Client: My target is a DUF2218 domain-containing protein from an unclassified Rathayibacter, possibly just one domain of it: MIALRADVGGLDSRALPELLRRLRRHRHVQVGGRQWIAVLPEVGSVLLTDGAELVLDVLVERRALLPIVIDALEAELRRDGFRERLALRWSTPDAVPVPFR

The starting binder is this nanobody: QVQLQESGGGLVQPGGSLRLSCIASGRTSSLLLIGWFRQVPGKERTFVSGIVMDSRPNYYVNSVKGRFTISRDRAKNTVYLQMNSLKPEDTAVYYCAAASENSDNWYWGQGTQVTVSS

The predicted pose of the binder on its target:
């Protein structure tokens, strides 16, 4: 398992809440005051953390799948008017398990 | 209705390990998540780790880097939290918890005490 992280920047104070609402239209549960687990199409389970920036954490089965998962996340995040407003920074933190908070 | 039963807590020295178990029973087919929360006296419960019950069993959300591992035994309908390299700040009551998607309705176990002290 590989930990994949996306840090979402470039959003102003109005756009970030709108993106969060759109992501939470998928199946989800809220696990903290600013944390949700959502099930995104073609990605799977994603931990959403709303802090200084929106952070998405995903576990990927194999390193070879990283490009596919990254492409699916980019497609989801850039839908419906967010295409050119997002600055995405990708990282692969240390191996599983990956701590949140 | 869903019932959750935790076990495996106890007293351990710093650097030690514990394995918590949560057996789920009842109508578990509608659940999206089974996982673990912890609560220190006087503070709110905080999320530790969880397994999404969706058709993708190989994807897990991990909330503790390098020390805790969550796993599932489908045959026993049991979720495990393996806790290694325990620190005094991990001392808390650990709750198994479960929720359906988009629901404010959570099911909670009774809690199991974990104490890390020399």
């Amino acid at each position: 398992m590989i930990a994949l992280r996306a840090d979402v920047g470039g959003l102003d104070s109005r756009a970030l809440p709108e993106l969060l609402r759109r992501l939470r239209r998928h199946r989800h549960v809220q696990v903290g005051g600013r944390q949700w687990i959502a099930v995104l199409p073609e990605v799977g389970s994603v931990l959403l953390t709303d802090g200084a920036e929106l952070v998405l954490d995903v576990l990927v089965e194999r390193r070879a799948l990283l490009p596919i998962v990254i492409d699916a996340l980019e497609a989801e995040l850039r839908r419906d008017g967010f295409r050119e407003r997002l600055a995405l920074r990708w990282s692969t933190p240390d191996a599983v398990p990956v701590p949140f908070r | 209705q869903v019932q959750l039963q935790e076990s495996g807590g106890g007293l351990v020295q710093p650097g030690g390990s514990l394995r918590l178990s949560c057996i789920a029973s009842g109508r578990t087919s509608s659940l999206l998540l089974i996982g673990w929360f912890r609560q220190v006296p006087g503070k709110e419960r905080t999320f530790v780790s969880g397994i999404v019950m969706d058709s993708r069993p190989n994807y897990y959300v991990n909330s503790v880097k390098g020390r805790f591992t969550i796993s599932r035994d489908r045959a026993k309908n049991t979720v495990y939290l393996q806790m290694n390299s325990l620190k005094p700040e991990d001392t808390a009551v650990y709750y198994c918890a479960a929720a359906s998607e988009n629901s404010d309705n959570w099911y909670w176990g009774q809690g199991t005490q974990v104490t890390v002290s020399s």

Where do they meet?

Consultant: Mostly along the target's strands. The binder's CDR1 and CDR3 loops meet target Arg27 and His28, while CDR1 and the framework cover a hydrophobic patch of target Val29, Val31, Ile37 and Leu47. CDR2 reaches target Arg27, Ser45 and Leu59. Numbering is sequential along each chain, not an antibody scheme. None of these binders has been made or assayed; structures and outcomes alike are predictions.

Client: With N102H, does the binder become less sticky toward the target?

Consultant: No, it is predicted to be about equally sticky, so Asn102 stays. Histidine loses one hydrogen bond to the backbone of target His28 but keeps the other bonds and the packing there, which apparently suffices.

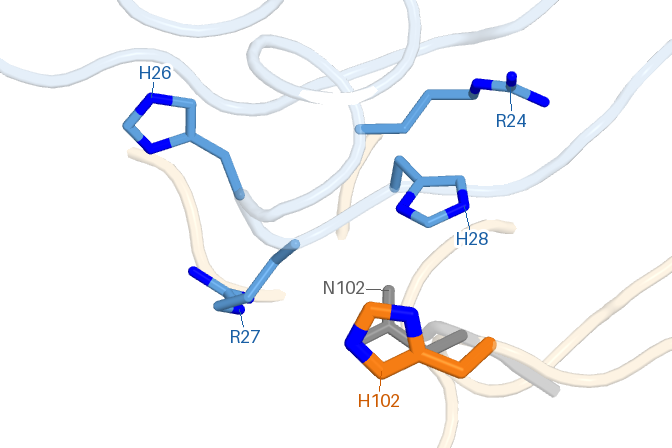
N102H beside target Arg27 and His28, with the old side chain gray, the new one orange and target residues blue. These views use one predicted model apiece and draw its polar contacts as dashes; the text counts only contacts that most of the models share.

Client: Is Y59H+E101R an improvement or a regression?

Consultant: A large predicted regression, so neither edit stays. Binder Tyr59 rests against target Leu59 and binder Glu101 forms a salt bridge with target Arg27, whereas the mutant cannot be placed reliably. Repulsion between arginines is plausible, but either edit could be responsible.

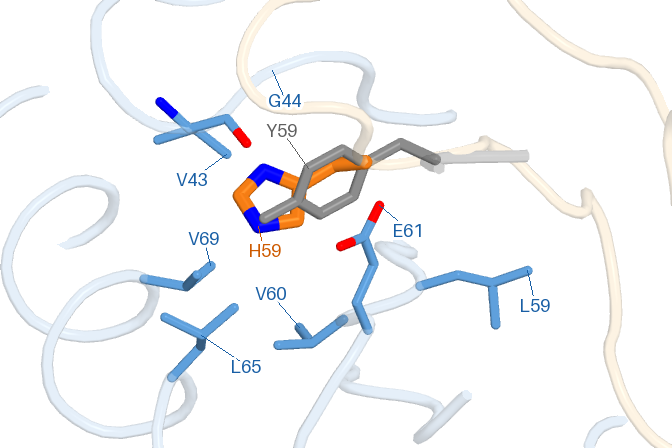
Y59H with target Val43, Gly44, Leu59 and Glu61.

Client: How would you categorise V52T for affinity?

Consultant: Affinity-reducing in the model, so Val52 stays. That valine lies against target Ser45. Threonine is similar in size, so its polarity may be the problem, though there is no dependable pose to confirm it.

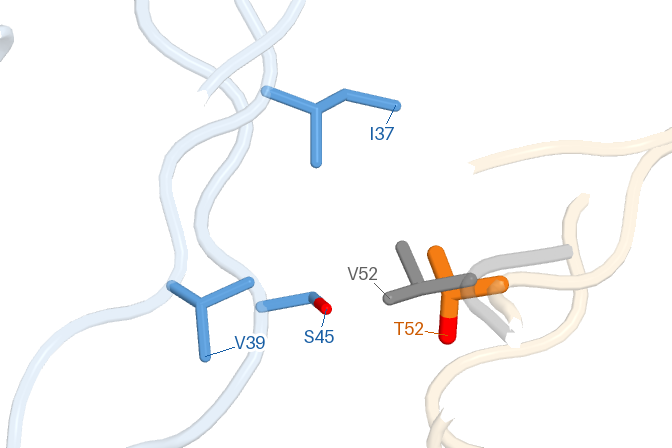
V52T with target Ile37, Val39 and Ser45.

Client: Would Y59T+E101D be worth keeping?

Consultant: Yes, predicted binding improves, making this the best design so far. The binder shifts, and Thr59 only grazes target Ser45 and Phe100, where tyrosine met target Leu59. The shorter Asp101 still touches target Arg27 but trades the salt bridge for a hydrogen bond to the target's His28 backbone. Neither edit can be credited alone.

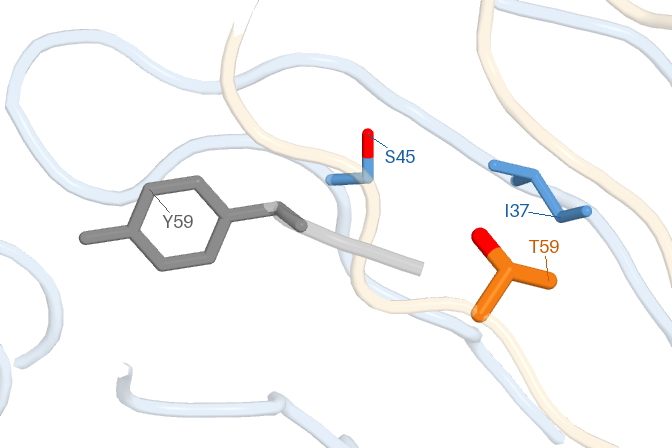
Y59T with target Ile37 and Ser45, the old binder laid onto the new pose.

Client: Does T59P make the binder less sticky?

Consultant: No, it is predicted to be stickier, and the edit is carried forward. Pro59 hardly reaches target Ser45, but the binder resettles: its Phe47 meets target Leu47, and its Met53 and Asp54 backbones hydrogen-bond to target Arg27. Proline restricts the backbone, so it may help by shaping CDR2.

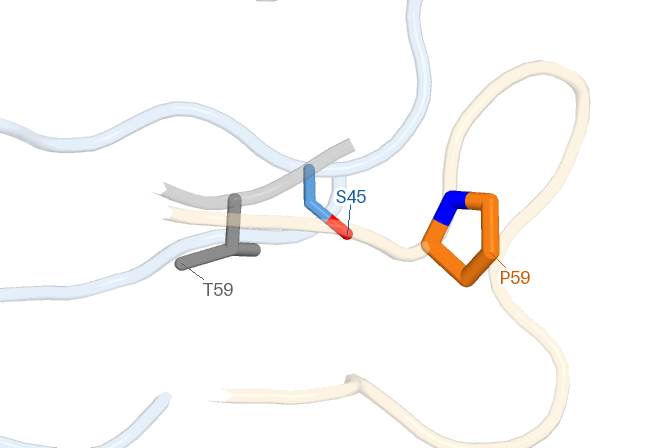
T59P with target Ser45, the old binder laid onto the new pose.

Client: Is N58Q a step up or down from the best design so far?

Consultant: A predicted step down. Binder Asn58 hydrogen-bonds through its backbone to target Ser45 and also bonds to the backbone of target Leu59. Glutamine holds no lasting contact, and the pose moves. One extra methylene seems to spoil the fit, so Asn58 stays.

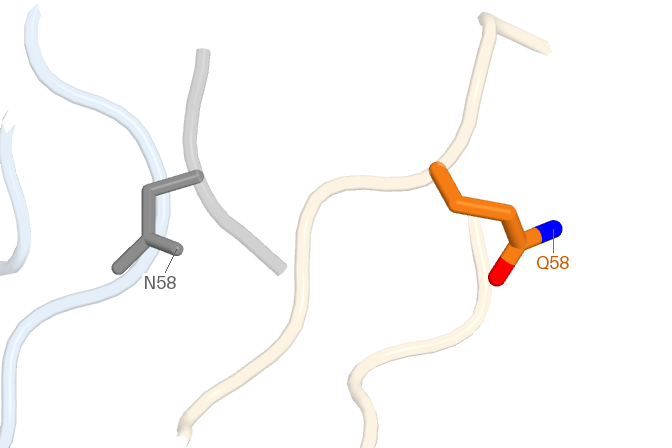
N58Q, the old binder laid onto the new pose, with no target residue near enough to draw.

Client: Is D54E affinity-enhancing, affinity-reducing or neutral?

Consultant: Affinity-reducing, as computed, so it is dropped. Glutamate forms a salt bridge with target Arg27 in place of Asp54's backbone hydrogen bond. An exposed charge pair may be worth less here than a well-placed backbone bond.

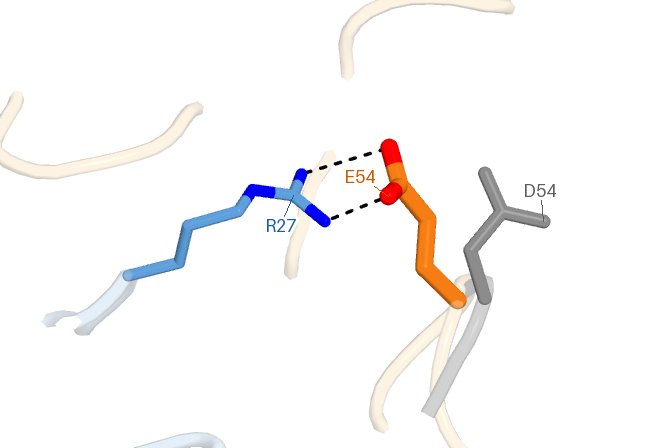
D54E with target Arg27.

Client: If L33A+D101P were adopted, would it be worth keeping?

Consultant: No, predicted binding declines sharply. Binder Ala33 still touches target Val29 but loses Ile37, and binder Pro101 loses the bond to the target's His28 backbone. The shifted pose adds CDR3 contacts while giving up both CDR2 backbone bonds to target Arg27. The two edits' effects cannot be separated.

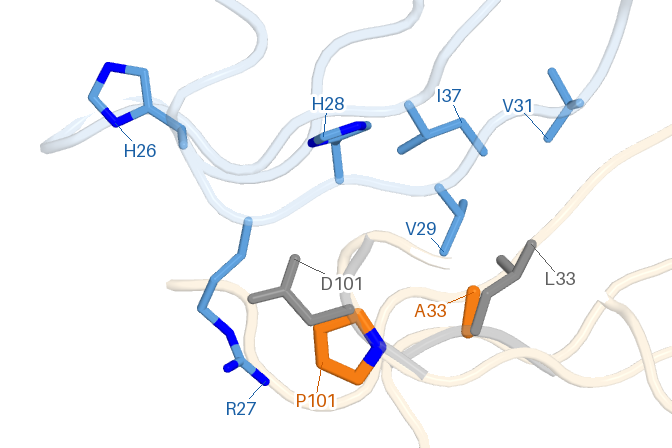
L33A+D101P with target Arg27, His28, Val29 and Ile37.

Client: Is the binder less sticky with L33Y?

Consultant: Yes, far less, by prediction. Binder Leu33 nestles against target Val29 and Ile37, while the tyrosine mutant has no trustworthy pose. A bulky ring with a polar tip probably fits that hydrophobic spot poorly.

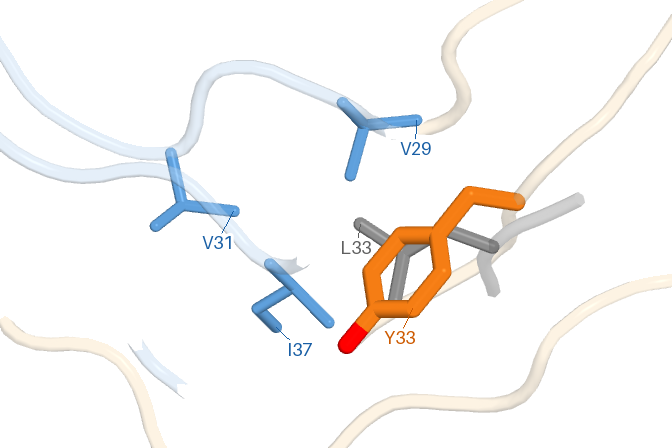
L33Y with target Val29, Val31 and Ile37.

Client: Is D101N an improvement or a regression?

Consultant: Neither; it is predicted to perform on par, so Asp101 stays. Asparagine keeps both the contact with target Arg27 and the bond to the target's His28 backbone, suggesting that shape and hydrogen bonding matter more here than negative charge.

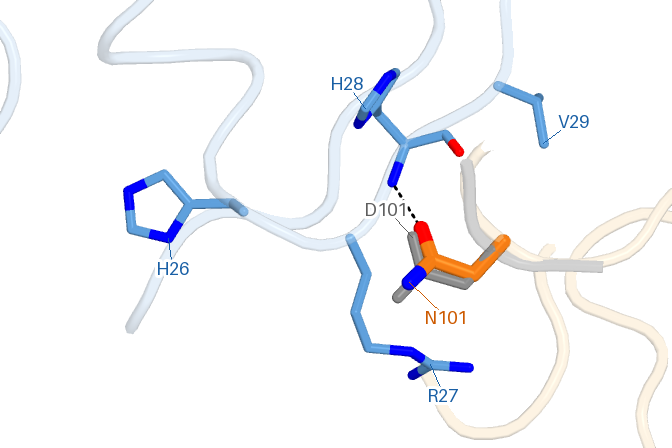
D101N with target His26, Arg27, His28 and Val29.

Client: Which affinity category does L32D fall into?

Consultant: Neutral in the model, and Leu32 remains. Leucine lies across target Arg27, His28 and Val29, whereas aspartate forms a salt bridge with Arg27. The pose shifts, losing some neighbouring contacts and bringing binder Pro57 against target Glu42. Gains and losses appear to cancel.

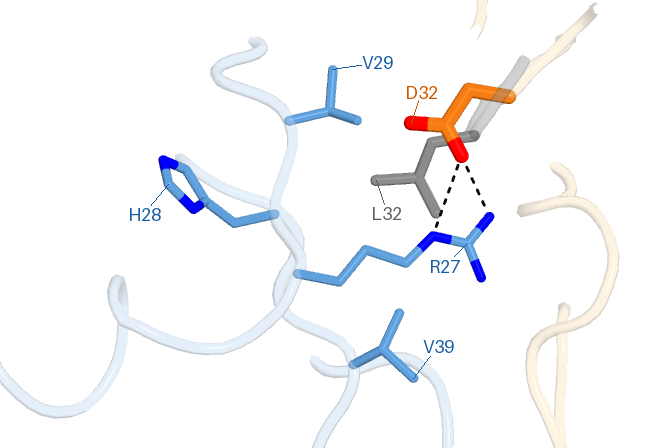
L32D with target Arg27, His28, Val29 and Val39.

Client: Would N58Y earn a place in the binder?

Consultant: No, computed binding declines. Tyrosine leans on target Gly44 but gives up asparagine's hydrogen bonds to target Ser45 and Leu59, and the binder moves. As with glutamine, a larger side chain seems to disrupt the close backbone pairing.

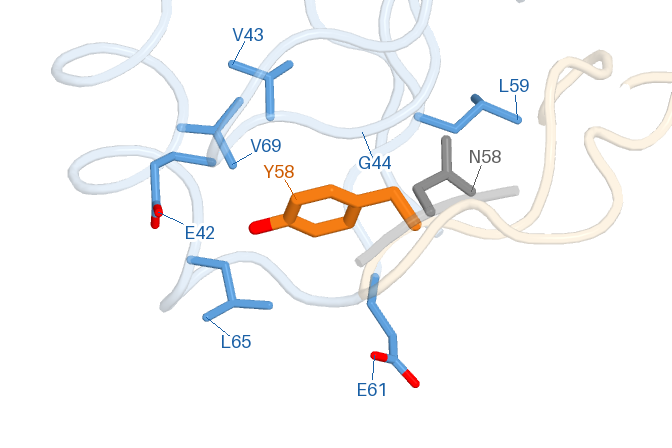
N58Y with target Val43, Gly44, Leu59 and Glu61.

Client: Does S55F cost the binder any stickiness?

Consultant: Yes, it is expected to be less sticky. Binder Ser55 touches target Val39 and hydrogen-bonds to target Ser45. Phenylalanine lacks the hydroxyl and finds no stable contact. Its bulk may drive the accompanying shift, which also takes binder Val52 off target Ser45.

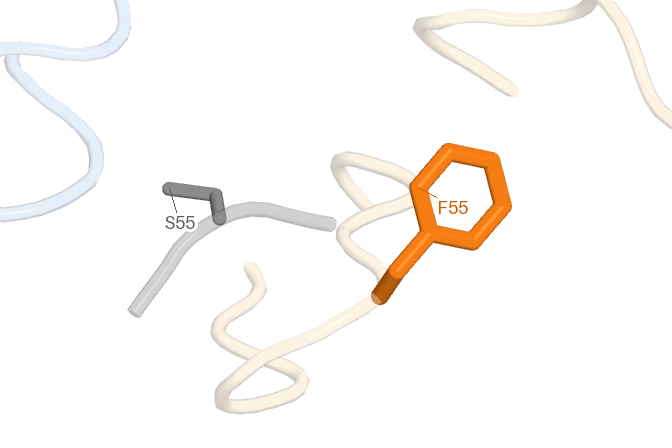
S55F, the old binder laid onto the new pose, with no target residue near enough to draw.

Client: Against the best design so far, is R56G an improvement or a regression?

Consultant: A predicted improvement, and it becomes the best design so far. Binder Arg56's backbone bond to target Gly44 disappears, as do binder Ser55's hydrogen bonds, and glycine makes no lasting contact itself. Instead, binder Pro57 settles against target Gly44, and binder Asn58 bonds to the target's Glu61 backbone. Glycine's flexibility may allow this, though the contacts alone don't explain the net gain.

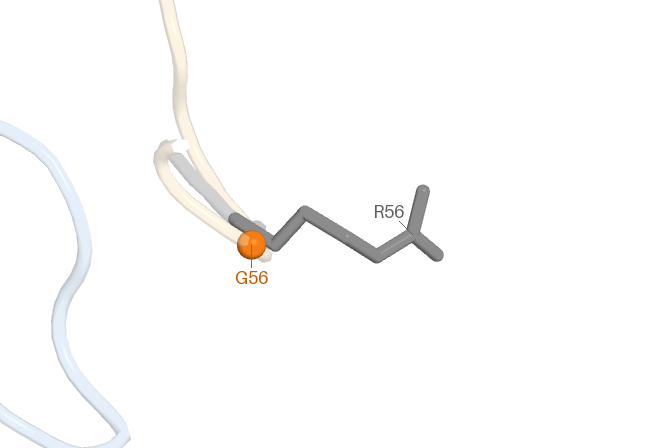
R56G, with no target residue near enough to draw.

Client: How would you categorise L32F+P57A?

Consultant: Strongly affinity-reducing, by prediction. Binder Phe32 keeps leucine's partners and adds target Val39, but binder Ala57 only skims target Val43 and Gly44. The CDR2 backbone bonds to target Arg27 also vanish. Either edit could be at fault, and both are dropped.

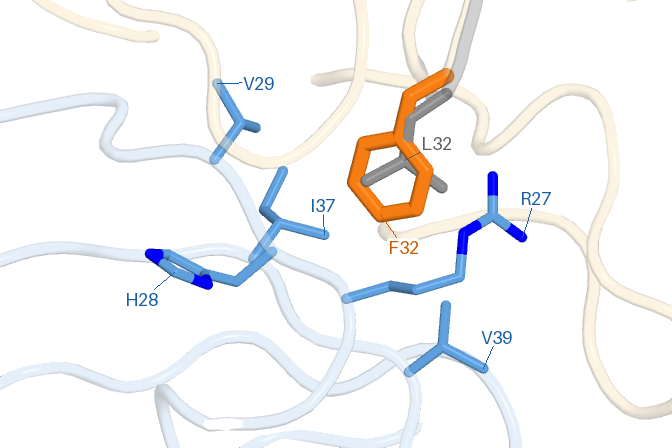
L32F with target Arg27, His28, Val29 and Val39.

Client: Would S55K+N58P be worth adopting?

Consultant: No, modelled binding falls steeply. By now binder Ser55 only brushes the target, while binder Asn58 bonds to target Val43, Ser45 and Glu61. Neither replacement holds a contact in the shifted pose. Proline has no backbone NH to donate, which could break the pairing, but lysine may contribute too.

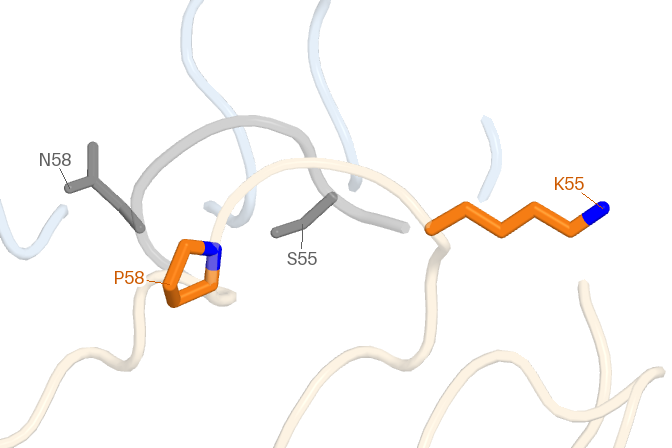
S55K+N58P, the old binder laid onto the new pose, with no target residue near enough to draw.

Client: With P57V, does the binder become less sticky?

Consultant: Yes, much less in the model. Binder Pro57 sits against target Gly44, whereas valine scarcely reaches target Ser45. The binder shifts, losing its Phe47 contact with target Leu47 and its CDR2 backbone bonds to target Arg27. Proline's ring probably holds the loop in shape.

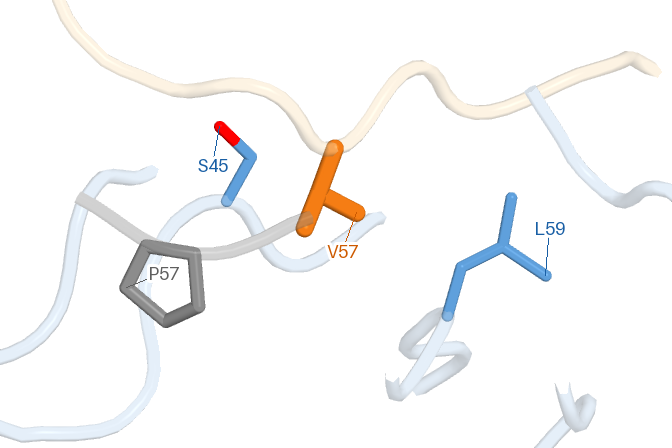
P57V with target Ser45 and Leu59, the old binder laid onto the new pose.

Client: Is V52L a gain or a loss for binding?

Consultant: A large predicted loss. Leucine keeps the contact with target Ser45 and adds Val39, yet binder Met53 and Asp54 lose their backbone bonds to target Arg27, with Asp54 forming a salt bridge instead. Taken with the threonine mutant, this suggests the position needs something both compact and nonpolar.

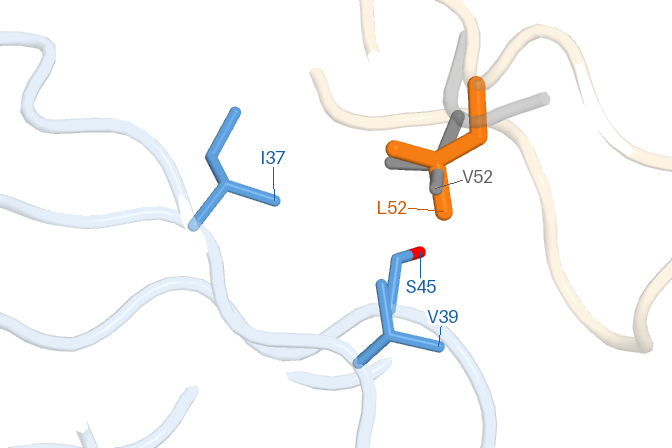
V52L with target Ile37, Val39 and Ser45.

Client: Does L32K+D101N enhance affinity, reduce it or leave it alone?

Consultant: It greatly reduces predicted affinity. Binder Lys32 replaces leucine's packing with a positive charge beside target Arg27, and in the shifted pose binder Asn101 only grazes that arginine. D101N alone is neutral in an earlier design, so repulsion from lysine is the likelier cause.

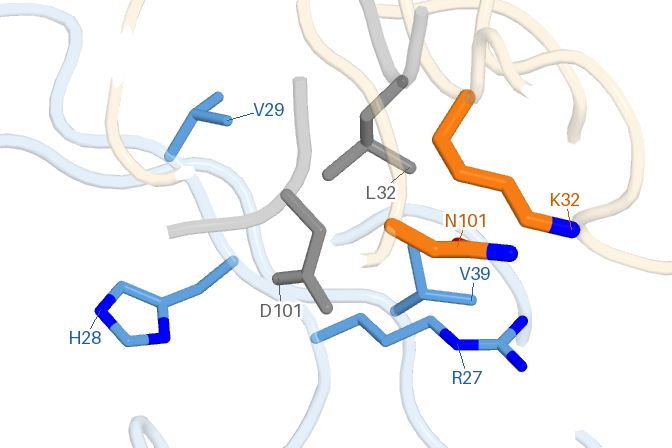
L32K+D101N with target Arg27, His28, Val29 and Val39.

Client: Which design is best overall?

Consultant: The one carrying R56G+Y59P+E101D relative to the start. It is predicted to bind far better than the starting nanobody, with a confidently modelled interface: QVQLQESGGGLVQPGGSLRLSCIASGRTSSLLLIGWFRQVPGKERTFVSGIVMDSGPNPYVNSVKGRFTISRDRAKNTVYLQMNSLKPEDTAVYYCAAASDNSDNWYWGQGTQVTVSS

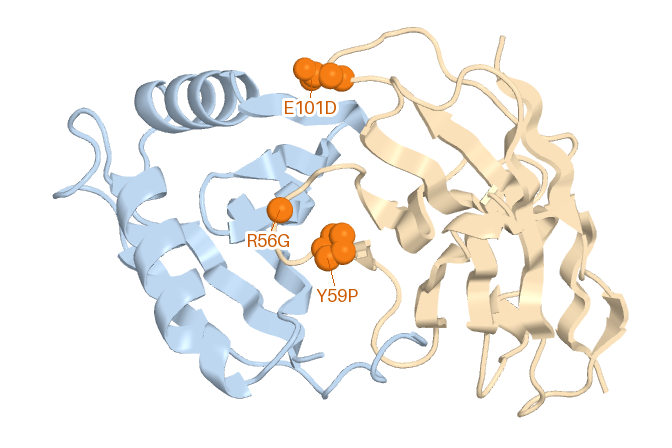
The whole final complex, target pale blue and binder pale orange, with the side chains that differ from the start as orange spheres.

Client: So what does this target want from a binder?

Consultant: The predictions favor hydrophobic cover over target Val29, Val31, Ile37 and Leu47. Binder Leu33 supplies part of it and fares much better than tyrosine. Binder Phe37, Phe47, Val61 and Trp106 add more, though no mutant probes them.

Around target Arg27 and His28, they favor leucine or aspartate at binder position 32, aspartate or asparagine at 101, and asparagine or histidine at 102. Both mutants that put a positive charge at 32 or 101 fare badly, although each carries a second edit.

In the binder's CDR2, shape appears to matter most: compact Val52, flexible Gly56, prolines at 57 and 59, Asn58 pairing with target Ser45, and the Met53 and Asp54 backbones bonding to target Arg27. The predictions argue against larger side chains at 52, 54, 55 and 58, even when they offer a new contact or salt bridge, because backbone hydrogen bonds tend to be lost in exchange.